Editing a minibinder against a bacterial RNA 2',3'-cyclic phosphodiesterase

The starting design is a helical minibinder of 88 residues that lays its first helix across the strands of its target, a bacterial RNA 2',3'-cyclic phosphodiesterase. Every structure and binding effect described here is computed rather than measured.

Target: MIRSFLAIQLPKTILKKIDEIQEDLKSSRADVKWVNSDHIHLTLKFFGNIEESRIDPIVKSIERLIQNRSPFSLKVRGMGAFPHAKNPRVIWMGLADGKEILAGFQRELEMRLQEIGFETEGRPFRPHLTLGRMRSAKGKDELIGRMEKYREGEFGDFQVERIVLFRSDLRPAGPIYTPLRQMMLGTGSFGEGGEYKF

Starting design: MSEEELDKIVNMVLDAFVEFFGSFGGKFSESSSGNEKKFAKQIAKILKSFGIEVSEKVYKLTYKQFFELLEKHPDDKEFLKALIKFVQ

Backbone model:
């Protein structure tokens, strides 16, 4: 049994921008457990514990879905918190421009996985990037104040060119993510002469 | 239980919640049959791995109940103590 999930990785240019923003927010001295910027990703499906024998069927199902799909653009935009801005517990960045294409893709992904025995999530898909979570109320007001300048910020665009199946190992210090398989969108359609950004 | 141990447990519990809650939102009253049960099992596994006894209540833990505890307890250690009490 392994814990696994499907995700879109962010390019290094976006991850560097997020790291800079996390460093700015750390100046609040708020008691936040920040996600390592290298681990920030866009989750499409979390399987939980699965038998390792299910990896190949999952990969085949996803490859059939995406092999004829062109890469598409997403924009990282906006910052917020839940449950709400005045009492943040989880801090996130939002997405824009390409969000409808992503939502349609995620719905089809759920249907294909259901055909091989994986239940659908049931809740609406709300794509976002988790940056960190509050461990206590220490420094909350300063953090909220610093977040305001990012509320409607734009943090970059990127091409979605691959889907990655990850293993997740929960550890006391934080999860360890190990890539198991990479599944490429559109054969030859992702610009063979173009630069591949991470 | 030491403060260091409480930190380890709550970190794993909340990291699991973030993974299962993931890129999905909406109202907690909306059905989420598969992953909600898997989440409850994961919480049970984490607590048991640190020697915490839990009752069958842990397997009936919902996202709504978890989130209500999280809202009521902004401090991680107080949240964890409330969660343990809820599932014992």
């Amino acid at each position: 049994m392994i814990r696994s999930f499907l995700a879109i990785q962010l390019p290094k240019t976006i991850l560097k921008k997020i790291d800079e923003i996390q460093e700015d927010l750390k100046s609040s001295r708020a008691d936040v457990k920040w996600v390592n910027s290298d681990h920030i990703h866009l989750t499409l499906k979390f399987f939980g514990n699965i038998e390792e024998s299910r990896i190949d069927p999952i990969v085949k199902s996803i490859e059939r879905l995406i092999q004829n799909r062109s890469p598409f653009s997403l924009k990282v935009r906006g910052m917020g918190a839940f449950p709400h801005a005045k009492n943040p517990r989880v801090i996130w960045m939002g997405l824009a421009d390409g969000k409808e294409i992503l939502a349609g893709f995620q719905r089809e992904l759920e249907m294909r996985l259901q055909e091989i025995g994986f239940e659908t999530e049931g809740r609406p898909f709300r794509p976002h990037l988790t940056l960190g979570r509050m461990r206590s109320a220490k420094g909350k007001d300063e953090l909220i104040g610093r977040m305001e300048k990012y509320r409607e910020g734009e943090f970059g665009d990127f091409q979605v060119e691959r889907i990655v199946l990850f293993r997740s190992d929960l550890r006391p210090a934080g999860p360890i993510y190990t890539p198991l398989r990479q599944m490429m969108l559109g054969t030859g359609s992702f610009g063979e002469g173009g630069e591949y950004k991470f | 239980m030491s403060e260091e141990e409480l930190d380890k447990i709550v970190n794993m519990v909340l990291d699991a919640f973030v993974e299962f809650f993931g890129s999905f939102g909406g109202k907690f009253s909306e059905s989420s049959s598969g992953n909600e049960k898997k989440f409850a099992k994961q919480i049970a596994k984490i607590l048991k791995s640190f020697g915490i006894e839990v009752s069958e209540k842990v397997y009936k833990l919902t996202y709504k109940q978890f989130f209500e505890l999280l809202e009521k307890h902004p401090d991680d250690k107080e949240f964890l103590k409330a969660l343990i009490k809820f599932v014992q």

Along helix 1, the binder's D15 forms salt bridges with target K33 and R133, and its E19 pairs with target R3. Binder M12 rests on target L170 to P172, while binder F17 and F21 meet target F82. Helices 2 and 4 add further contacts, and D76 in helix 5 reaches a group of target arginines. Each trial edits the parent, meaning the best design so far, and is compared with it.

1. D76E, in helix 5, makes predicted affinity fall. The aspartate forms salt bridges with target R89 and R133. Glutamate keeps the bridge to R133 and the contacts with target R135, but loses R89, and the binder sits differently. Since the charge is unchanged, the extra length may be a poor fit in this parent. D76 stays.

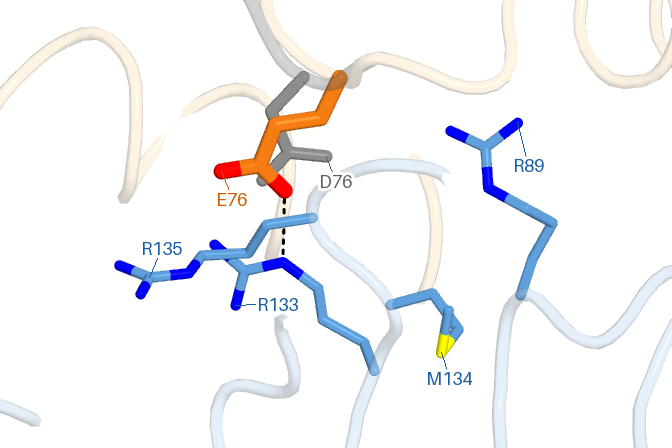
D76E, with the old side chain in gray, the new one in orange, and target R89, R133, M134 and R135 in blue. The close-ups each come from a single predicted structure, whose polar contacts are dashed; the text counts only contacts that most of the models share.

2. K27N, in the loop after helix 1, is predicted to be tolerated. Lysine has no lasting contact with the target, and asparagine only grazes target R123 and R126. Binder N11 also comes off target K33, at no apparent cost. The edit is not kept.

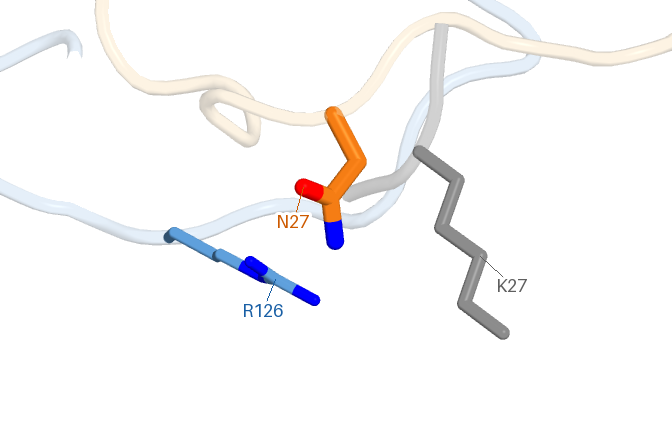
K27N beside target R126.

3. With S33L, just before helix 2, predicted affinity falls sharply. Serine only brushes target E119, and leucine finds no stable partner. The binder shifts, however, and its D15 loses the salt bridges to target K33 and R133. A bulky, nonpolar side chain may alter the loop enough to unseat helix 1. S33 stays.

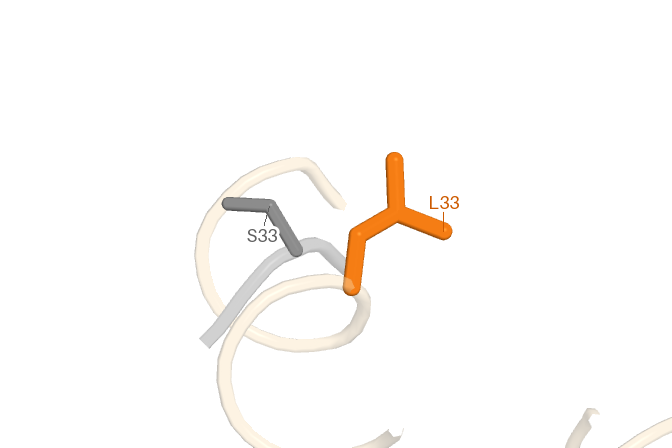
S33L, with the old binder laid onto the new pose and no target residue near enough to draw.

4. L70G, in helix 4, leaves predicted affinity about level. Removing the side chain ends its packing against target R89 and the pose changes, but the backbone hydrogen bond to R89 survives. That packing therefore seems dispensable. With no gain, the parent keeps its leucine.

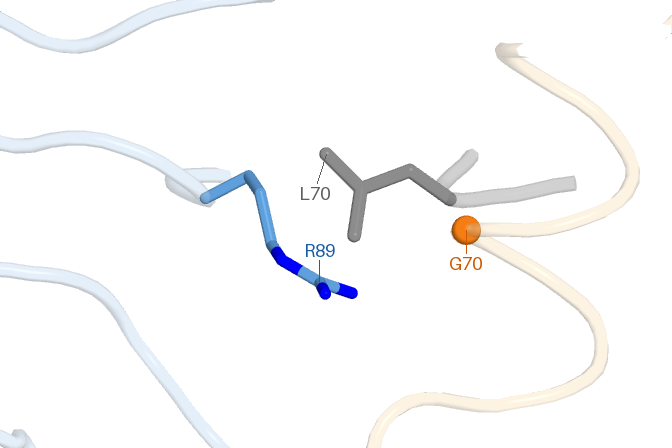
L70G beside target R89.

5. L70F, at the same position, is predicted to be damaging. Phenylalanine contacts target R89 much as leucine does, but the binder moves. Its N11 and D15 lose their hold on target K33, and N11 also loses its hydrogen bond to the backbone of target P172. Taken with glycine, this suggests that added bulk is harder to accommodate here than an empty space. The edit is dropped.

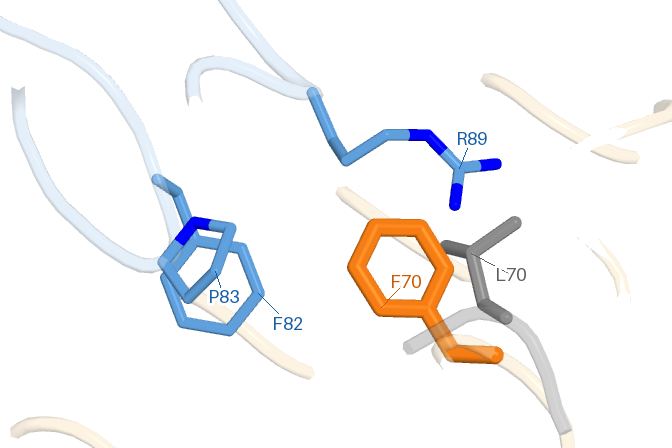
L70F with target F82, P83 and R89.

6. Predicted affinity hardly moves with P74S, in the loop before helix 5. Both residues skim target R89, R135 and S136. Although the binder settles differently, the proline ring does not appear essential at this edge of the interface. The parent is unchanged.

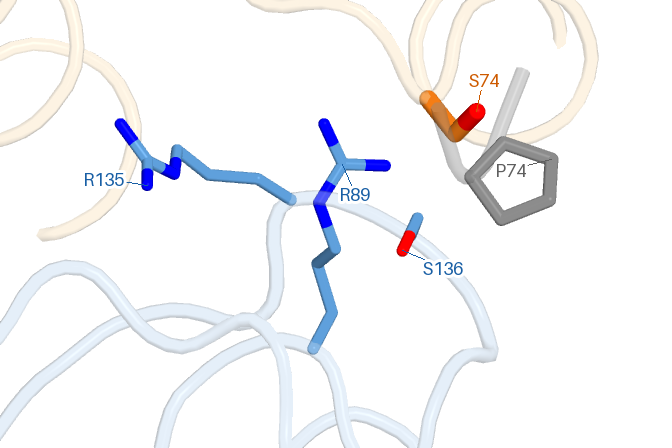
P74S with target R89, R135 and S136.

7. A16N, in helix 1, makes predicted affinity rise. Alanine scarcely reaches target L170, whereas asparagine lies against it and hydrogen bonds to target R3. Binder Q42 switches its hydrogen bond from R3 to target N49, and binder E19 gains one to target Y177. An amide oxygen is a natural partner for arginine, and the richer polar network plausibly explains the gain. A16N joins the parent.

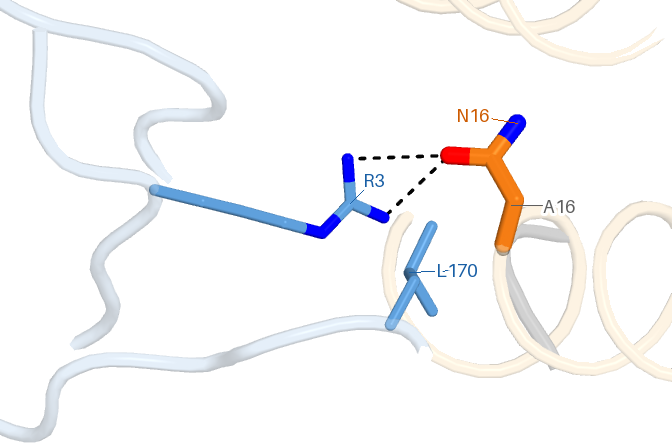
A16N with target R3 and L170.

8. F21D, further along helix 1, is predicted to be severely damaging. The phenylalanine rests on target F82, while aspartate leans on target R123 instead. The binder shifts, pulling its M12 off target R171 and P172, and a new salt bridge from binder D7 to target R133 does not compensate. The likely problem is putting a charge where an aromatic ring covered nonpolar surface. F21 stays.

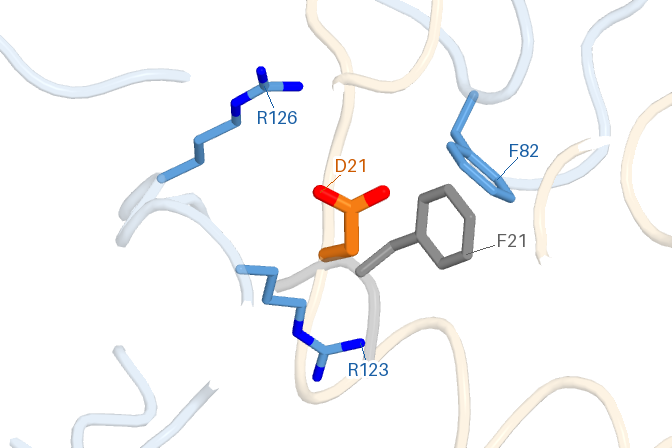
F21D with target F82, R123 and R126, the old binder laid onto the new pose.

9. For D75Y, in the loop leading into helix 5, predicted affinity falls steeply. Aspartate has only glancing contact with target R135 and S136. Tyrosine packs against R135, and the binder adopts another pose. The contacts alone do not explain the loss, though removing a negative charge near several target arginines may contribute. The edit is discarded.

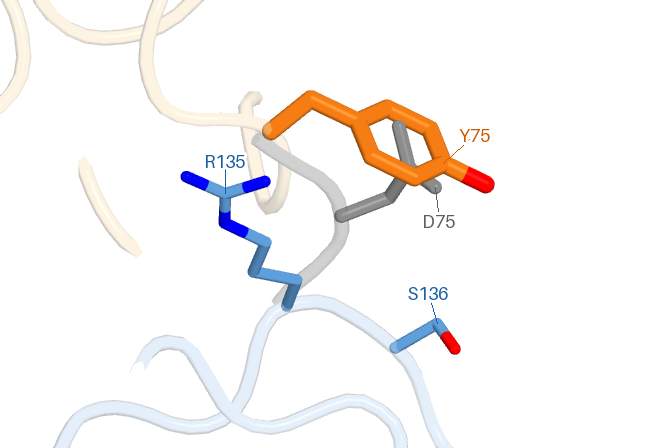
D75Y with target R135 and S136.

10. G22N, in helix 1, is predicted to be advantageous. Glycine offers a backbone hydrogen bond to target H128, while asparagine fits against target T43 and hydrogen bonds to target T130. Elsewhere, binder F21 gains target V90 and binder E36 forms a salt bridge with target R123, though binder S23 lets go of target F125 and R126. The new side chain probably fills unused space with a group suited to the threonines. G22N is carried forward alongside A16N.

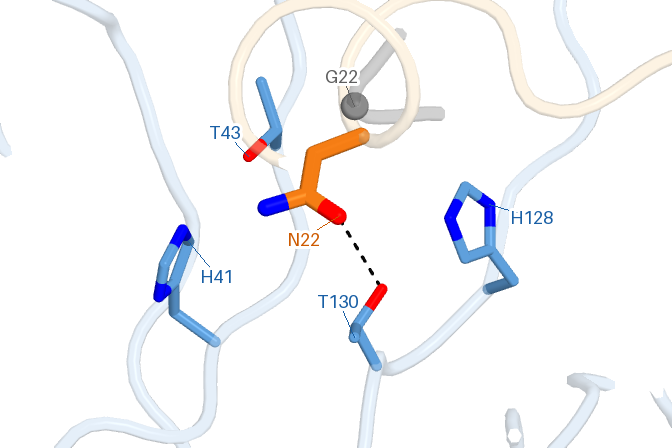
G22N with target H41, T43, H128 and T130.

11. L14M, also in helix 1, makes little difference to predicted affinity. Methionine lies against target R133 as leucine does, so one sizeable nonpolar side chain seems able to replace another. Binder D15 loses its bridge to R133, while binder Q42 gains contact with target L170. The parent keeps L14.

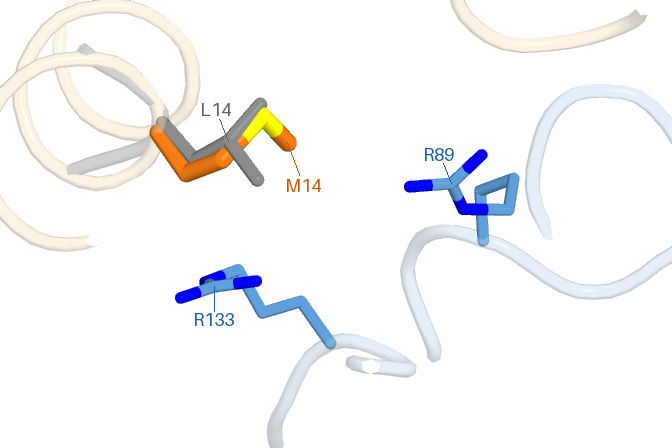
L14M with target R89 and R133.

12. D76E, now made on the parent carrying A16N/G22N, is predicted to be tolerated. Glutamate again holds target R133 and loses the salt bridge to target R89. This time binder K27 gains a backbone hydrogen bond to target R123, and binder Q42 meets target L170. These contacts, or a better anchored helix 1, may absorb the cost seen in trial 1. The edit is not adopted.

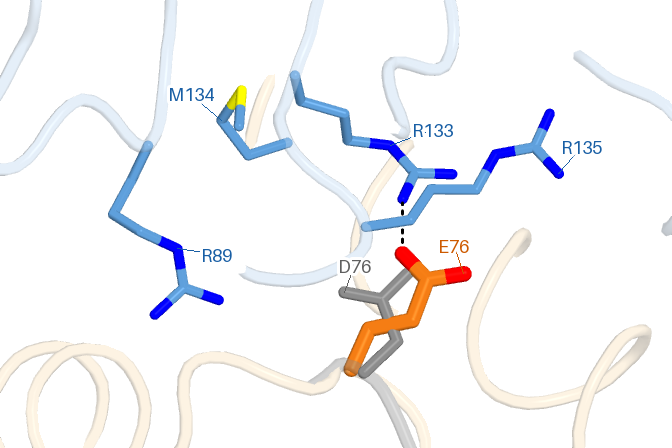
D76E with target R89, R133, M134 and R135.

13. Predicted affinity holds steady with V18L, in helix 1. Valine sits on target T130, and the longer leucine also reaches target V90 and R133. There appears to be room for a larger side chain, but touching more of the target brings no clear benefit. V18 stays.

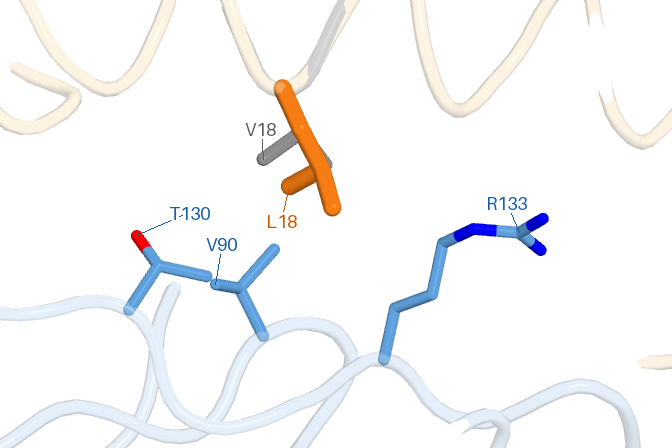
V18L with target V90, T130 and R133.

14. S23A, near the end of helix 1, is predicted to be neutral. In this parent, serine rests against target F46, while alanine makes only faint contact with target T43, F46 and F125. The bridge from binder E36 to target R123 also disappears, suggesting that neither it nor the serine hydroxyl is critical. The parent stands.

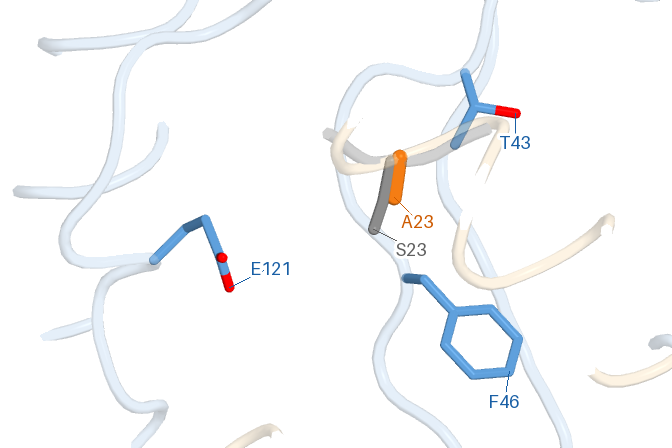
S23A with target T43, F46 and E121.

15. S31V, in the loop between helices 1 and 2, makes predicted affinity fall. The serine backbone hydrogen bonds to target R123, whereas valine keeps no consistent contact. Binder N35 also stops packing against target E121, and binder Q42 loses a hydrogen bond to target R3. Valine branches close to the backbone and may disfavor the loop shape that supports these contacts. S31 is retained.

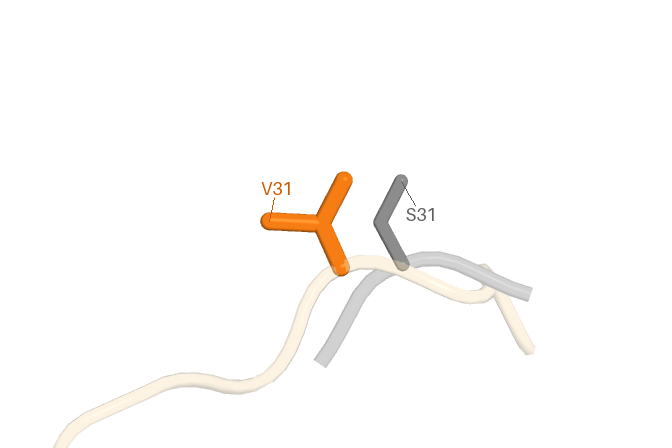
S31V, with no target residue near enough to draw.

16. L14N, back in helix 1, is predicted to be strongly damaging. Asparagine still touches target R133, but binder D15, V18 and E19 lose their packing against target P175, T130 and F46, respectively. New contacts from binder K38 do not make up for this. Since methionine is tolerated, the position probably needs a sizeable nonpolar side chain to seat the helix. The edit is rejected.

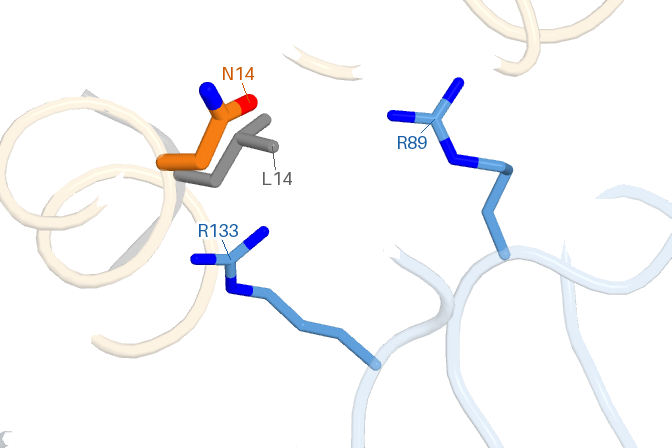
L14N with target R89 and R133.

The best design overall carries A16N/G22N. Its predicted affinity is far above that of the starting design, and its interface is modelled with confidence.

Final design: MSEEELDKIVNMVLDNFVEFFNSFGGKFSESSSGNEKKFAKQIAKILKSFGIEVSEKVYKLTYKQFFELLEKHPDDKEFLKALIKFVQ

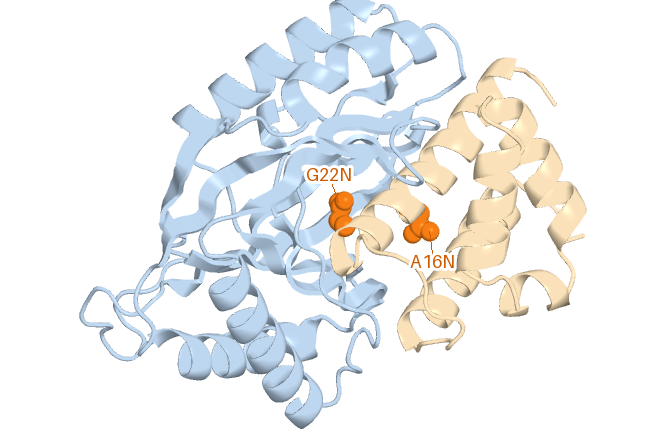
The final complex, with the target in pale blue, the binder in pale orange and the A16N/G22N side chains as orange spheres.

Against this target, the predictions favor a binder whose first helix carries most of the interface with mixed chemistry. Acidic side chains at binder positions 15 and 19 face target K33, R133 and R3. Asparagines at 16 and 22 add hydrogen bonds to target R3 and T130. Between them, the favored residues are leucine or methionine at 14, valine or leucine at 18, and an aromatic ring at 21 against target F82. Beyond that helix, aspartates at binder positions 75 and 76 appear to suit the target's arginine patch, with glutamate at 76 tolerated only in the later parent.

The predictions argue against a short polar residue at binder position 14, an acid at 21, and aromatic bulk at 70 or 75. They also favor keeping the loop serines at 31 and 33, where branched nonpolar replacements disturb contacts elsewhere even though the serine side chains do little at the interface themselves.